Researcher: The target is a DUF2914 domain-containing protein from a Myxococcales bacterium.

Target sequence: MQPAHLGADGQLSATHMEQSAISAEQFQVARQVVNVTAVLAAQESGALEDADAFSPDVGAVHLHLRADGLTTTRPVTFVWTHGEERDELAGVLAPSRALTRVSSRSITPEQTGAWTVEVFESATTDSERKLLFTREFQVL

Starting nanobody, numbered sequentially along the chain: QVQLQESGGGLVQPGGSLRLSCAASGDVSSIYLMGWYRQSPGKQRELVATITDDGVTMHVYSVKGRFTISRENAKNAWYLQMNSLKPEDTGVYYCHALLRDFSDSWGQGTQVTVSS

In silico complex, binder last:
Amino acid sequence: MQPAHLGADGQLSATHMEQSAISAEQFQVARQVVNVTAVLAAQESGALEDADAFSPDVGAVHLHLRADGLTTTRPVTFVWTHGEERDELAGVLAPSRALTRVSSRSITPEQTGAWTVEVFESATTDSERKLLFTREFQVL
Amino acid sequence: QVQLQESGGGLVQPGGSLRLSCAASGDVSSIYLMGWYRQSPGKQRELVATITDDGVTMHVYSVKGRFTISRENAKNAWYLQMNSLKPEDTGVYYCHALLRDFSDSWGQGTQVTVSS
């Protein structure tokens, strides 16, 4: 079940988990490059175990992010997708040196299969929103 | 902790307007972002609009040009001005606060009904 690349840090630590293949993405928004370190975990806090697959009995999956290079808090939208079901939640990315739980999604045992969590920049009312980060995972 | 209370919902004819208010109390200075969501019968809750603590707004496409989110700092209040209302806008409208520690609070909701 658990992938071999495990992390061992809580949200209050300056130390973060080893970066996964998707955690060092660069974003070019408003003349700034922003790098994201991400952990997707069953744990809401404490010792986080980064994973791409979860049990149907997991209850919830939590996205923890640290966004490097931010100078101000930036509005974002978190989009959790399973099949045709799409749940959009507004949030922010803030300047921070620690992984912070920024979004969570409850998962019922019936919601097996492929899931995606995406982070979009929330722009002005007339702007197309831009994808900042994406992560796929399985509930098996 | 922040407590939120919506008001301003009601019954309105198509083409009409309503202004929803969200009054916040408690640790209001900790709010990073306020949002309005709605839930229509038989549908999932959906985001409508957001405003950050420094005034950056976003409106979803279905309400763009008709709805405007705003804030009044002196009253610790946020508003959703809804113009050109359609029957599809019917639902329970919730305000939602995201705090600097990434905890959140929801209001109890206010009913908006658009019907002739």

Modeller: Every structure and binding effect here is a model prediction, and none should be taken as an experimental finding.

Researcher: The first step is L to D at position 33, in CDR1, where the leucine rests on the target's P75 and V92. Can this mutation be regarded as beneficial for engaging the target?

Modeller: No, it is predicted to be detrimental. No reliable bound arrangement emerges, probably because a charged carboxylate gives up water and gets little back from those nonpolar side chains.

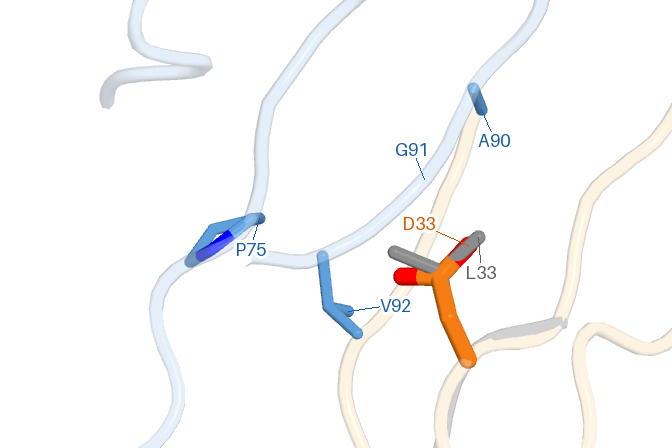
L to D at position 33, overlaid on the earlier pose, with the old side chain gray, the new one orange and target P75, A90, G91 and V92 blue. Here and below, any dashes link polar atoms that lie close in one sampled model; the text goes by what most predictions agree on, which may be fewer bonds.

Researcher: In CDR2, T52 lies against target P75 and M58 against target S122. How do T to S at position 52 and M to E at position 58 affect recognition?

Modeller: Predicted recognition suffers badly, and the binder's placement becomes uncertain. Serine lacks threonine's methyl group, and glutamate puts a charge where a nonpolar chain was. Either could be responsible.

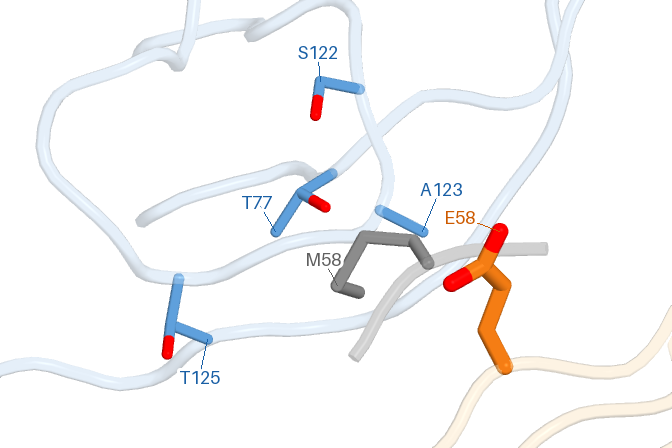
M to E at position 58, with target T77, S122, A123 and T125.

Researcher: Y32, in CDR1, contacts target T73, V92 and A94. With Y to G at position 32, does the variant bind less or more avidly than the running best?

Modeller: Less avidly, by prediction, and without a dependable pose. Glycine removes the whole side chain and frees the backbone, so lost packing or a looser loop may be the cause.

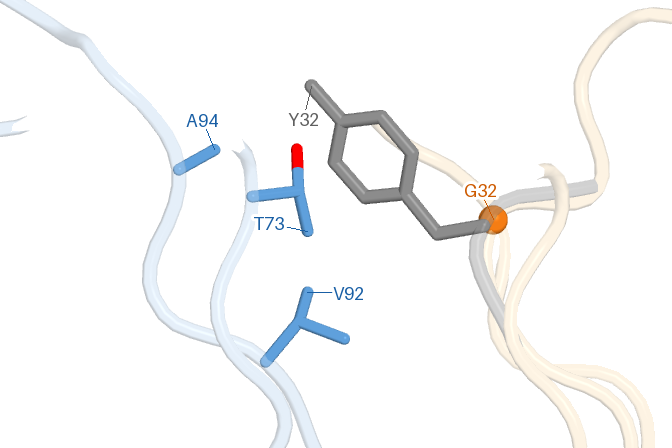
Y to G at position 32, with target T73, V92 and A94.

Researcher: What happens to affinity with L to I at position 33, replacing the leucine on target P75 and V92?

Modeller: Predicted affinity falls sharply, and no convincing complex forms. The isomers are similarly hydrophobic, which suggests that shape matters here. The starting design remains the running best.

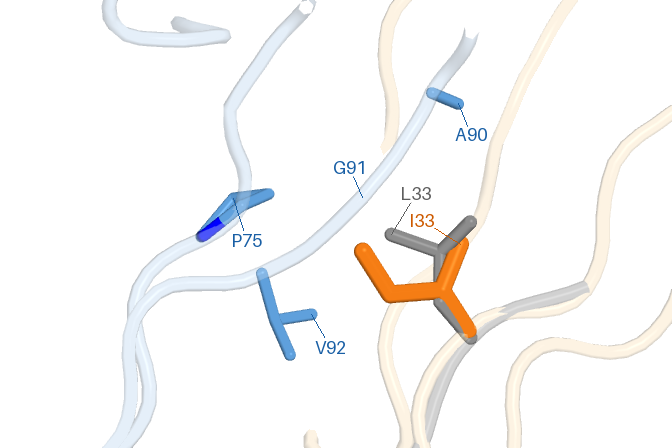
L to I at position 33, overlaid on the earlier pose, with target P75, A90, G91 and V92.

Researcher: Consider Y to Q at position 32 with T to V at position 52. The tyrosine meets target T73, V92 and A94, and the threonine meets P75. Is this pair beneficial?

Modeller: Yes, it is predicted to be, and it becomes the running best. Q32 only grazes target T73 and V92, so an aromatic ring is evidently dispensable there. V52 keeps the P75 contact. Exchanging a hydroxyl for a methyl at nearly constant size plausibly suits the proline ring, although neither mutation can be credited alone.

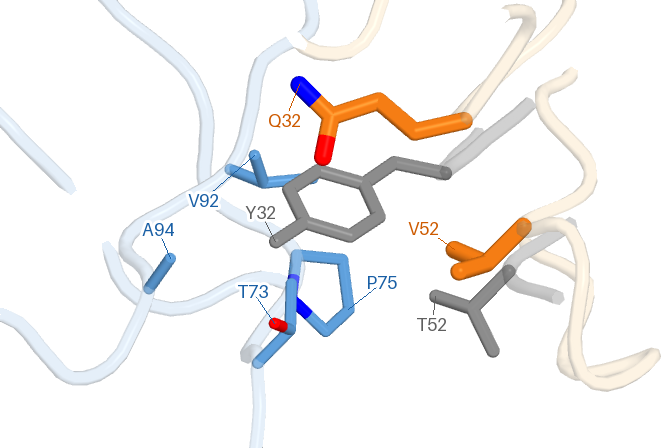
Y to Q at position 32 and T to V at position 52, with target T73, P75, V92 and A94.

Researcher: L33 now sits on the target strand at A90, G91 and V92, with V52 on P75. Can you help me understand what L to M at position 33 and V to R at position 52 do to recognition?

Modeller: Recognition is predicted to suffer greatly, with no trustworthy pose. Arginine brings bulk and charge to a small nonpolar contact, and flexible methionine may fit the strand less well. Their effects cannot be separated.

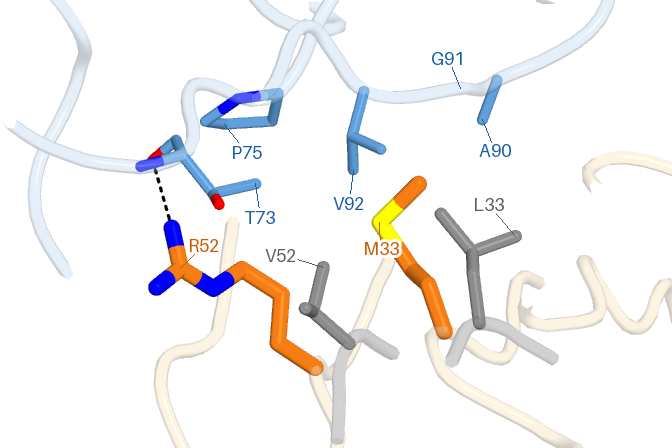
L to M at position 33 and V to R at position 52, with target T73, P75, A90, G91 and V92.

Researcher: At those same contacts, take L to F at position 33 and V to L at position 52. Is binding less or more avid than in the running best?

Modeller: Far less avid, the prediction says, and the binder finds no clear seat. Both replacements are hydrophobic but larger, so crowding at one or both sites is a reasonable guess.

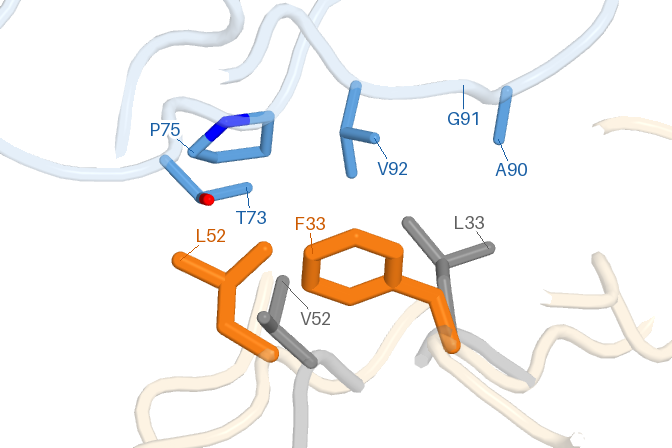
L to F at position 33 and V to L at position 52, overlaid on the earlier pose, with target T73, P75, A90, G91 and V92.

Researcher: In CDR3, L98 touches target G91. F102 lies against target V92, T100, R101 and V102, with a backbone hydrogen bond to R101. What happens to affinity with L to Q at position 98 and F to L at position 102?

Modeller: Predicted affinity holds about steady, so neither is kept. Q98 skims target A90, G91 and V92. L102 packs against R101, V102 and S103 without the hydrogen bond, and the binder's Q44 leaves target E85. Leucine may supply enough nonpolar surface to stand in for the ring.

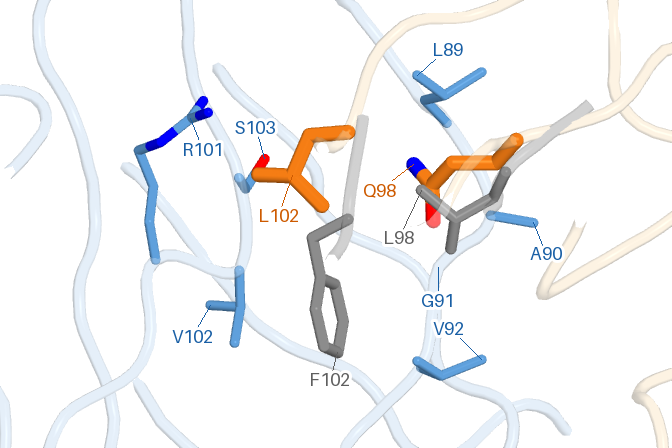
L to Q at position 98 and F to L at position 102, with target L89, A90, G91, V92, R101, V102 and S103.

Researcher: V56, in CDR2, makes only glancing contact with target T124. Would V to P at position 56 be beneficial?

Modeller: Yes, the prediction favors it, and it joins the running best. P56 packs against target P75. Proline also restricts the backbone, which may hold CDR2 in a shape suited to binding.

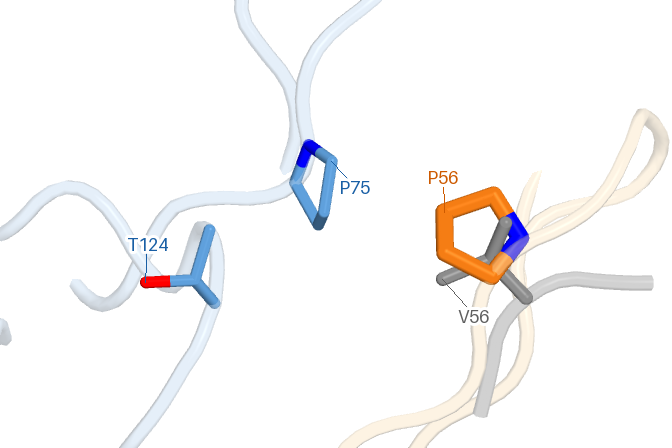
V to P at position 56, with target P75 and T124.

Researcher: M58 now just brushes target T77 and S122, while L98 rests on G91. How does recognition respond to M to K at position 58 with L to I at position 98?

Modeller: Predicted recognition improves, and both are carried forward. Yet K58 has no lasting target contact, and I98 only skirts A90 and G91. Elsewhere, the binder's V52 gains target V92, H59 gains P75 and F102 gains A94, while P56 loses P75. The benefit may come from the interface resettling, with neither mutation's share isolated.

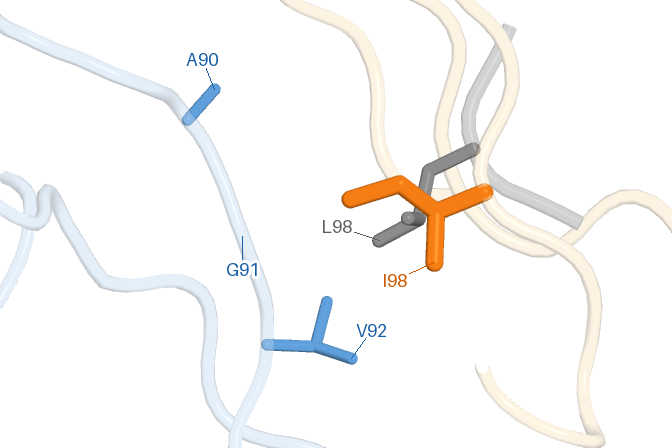
L to I at position 98, with target A90, G91 and V92.

Researcher: F102 now covers target V92, A94, T100 and V102, and its backbone bonds to R101. Does F to H at position 102 give less or more avid binding than the running best?

Modeller: Less avid, as modelled. H102 retains only T100 and the backbone bond. The binder's V52 also loses target P75, though W106 picks up L89. A smaller, polar ring probably serves this largely nonpolar patch poorly.

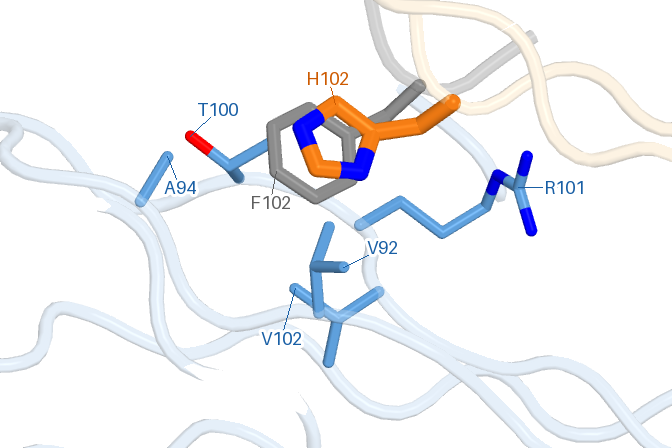
F to H at position 102, with target V92, A94, T100, R101 and V102.

Researcher: With F102 on that patch and L33 on target A90 and G91, what do L to I at position 33 and F to D at position 102 do to affinity?

Modeller: Predicted affinity falls steeply, leaving no credible pose. Aspartate should suit the valines poorly, even with target R101 nearby. But isoleucine was already harmful alone, so the charge cannot take all the blame.

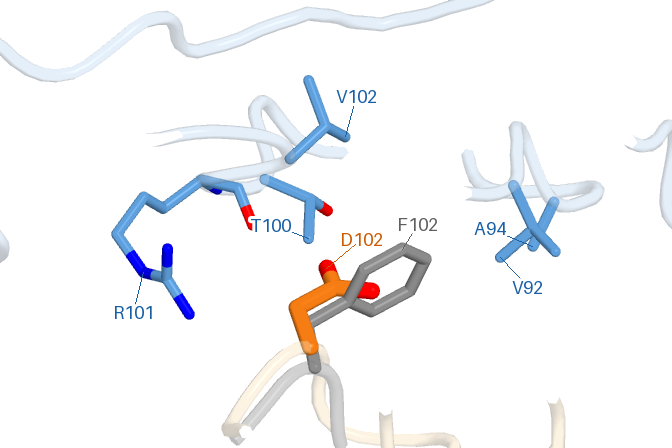
F to D at position 102, overlaid on the earlier pose, with target V92, A94, T100, R101 and V102.

Researcher: I98 lightly touches target A90 and G91, and the binder's D104 forms a salt bridge with target R101. Are I to T at position 98 and D to E at position 104 beneficial together?

Modeller: No, they are predicted to be strongly detrimental. E104 keeps the salt bridge and T98 still grazes A90. The binder's F102 loses target A94, while W106 gains L89. These modest shifts do not explain so large a drop.

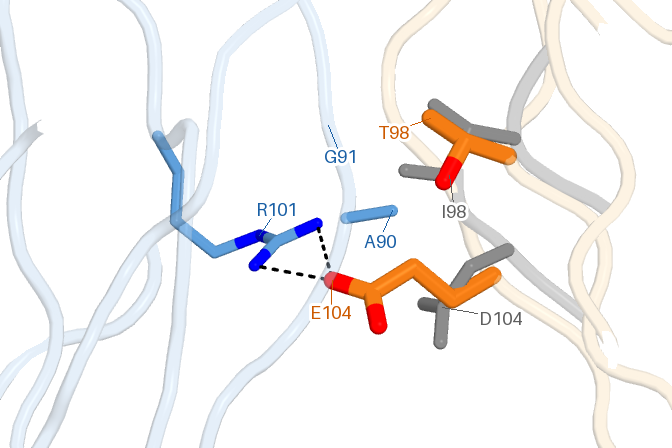
I to T at position 98 and D to E at position 104, with target A90, G91 and R101.

Researcher: What is the effect on recognition of L to I at position 33 alone in the present running best, where leucine contacts target A90 and G91?

Modeller: Predicted recognition suffers severely, and the pose is again unresolved. The penalty persists in this background, so it could account for the loss seen when D102 accompanied it.

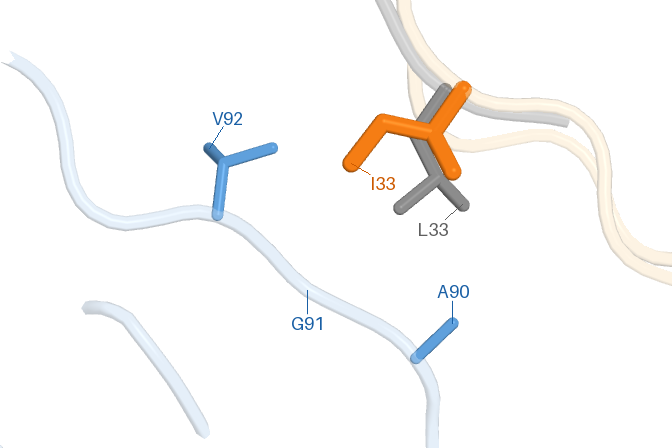
L to I at position 33, with target A90, G91 and V92.

Researcher: And with L to V at position 33, at that same contact, is binding less or more avid than in the running best?

Modeller: About equally avid in the prediction, so leucine stays. V33 still packs on target A90 and G91. The binder's D54 gains target T73 and W106 gains L89, while V52 loses V92. Valine branches at the beta carbon as isoleucine does, so branching alone cannot explain isoleucine's penalty. Its extra carbon may be awkwardly placed.

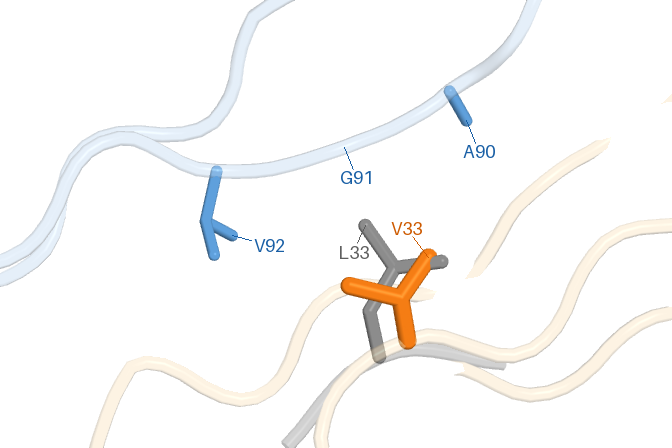
L to V at position 33, with target A90, G91 and V92.

Researcher: In CDR2, V52 contacts target P75 and V92, and H59 contacts P75. What happens to affinity with V to E at position 52 and H to W at position 59?

Modeller: Predicted affinity falls a long way, with no well-defined complex. Glutamate would bring charge against nonpolar residues, and tryptophan could crowd the proline. Either or both may be at fault.

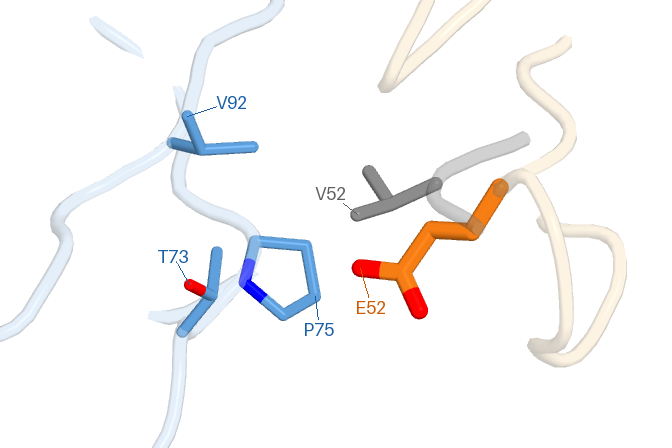
V to E at position 52, with target T73, P75 and V92.

Researcher: Which design is best overall?

Modeller: The one carrying Q32, V52, P56, K58 and I98. It is predicted to bind far better than the start, with a confidently modelled interface.

Final sequence: QVQLQESGGGLVQPGGSLRLSCAASGDVSSIQLMGWYRQSPGKQRELVATIVDDGPTKHVYSVKGRFTISRENAKNAWYLQMNSLKPEDTGVYYCHAILRDFSDSWGQGTQVTVSS

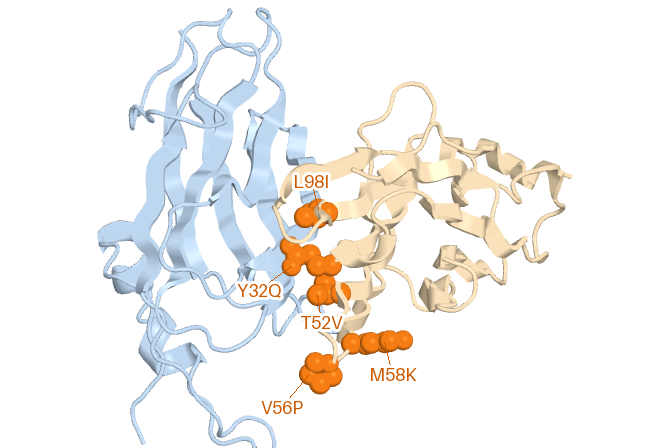
The final complex, with the target pale blue, the binder pale orange and side chains that differ from the start as orange spheres.

Researcher: What does this target want from a binder?

Modeller: The predictions favor close nonpolar packing on the target's L89 to V92 strand and on P75. The binder's L33, L47 and T50 gather around A90, while Y37 packs on L89 and hydrogen-bonds to the A90 backbone. Position 33 suits leucine or valine. Compact V52 spans target P75 and V92, with H59 also on P75. Position 102 favors a hydrophobic side chain, with phenylalanine covering target V92, A94, T100 and V102. Proline at 56 helps, perhaps by shaping the loop.

Polar contacts complete the modelled interface: binder R45 pairs with target D87, binder D104 with target R101, and binder Y61 hydrogen-bonds to target D126.

The predictions argue against glycine at 32, aspartate or isoleucine at 33, and histidine at 102. Larger or charged residues at 52 also look unfavorable, as do T98 and E104, though all of those appear only in paired mutations.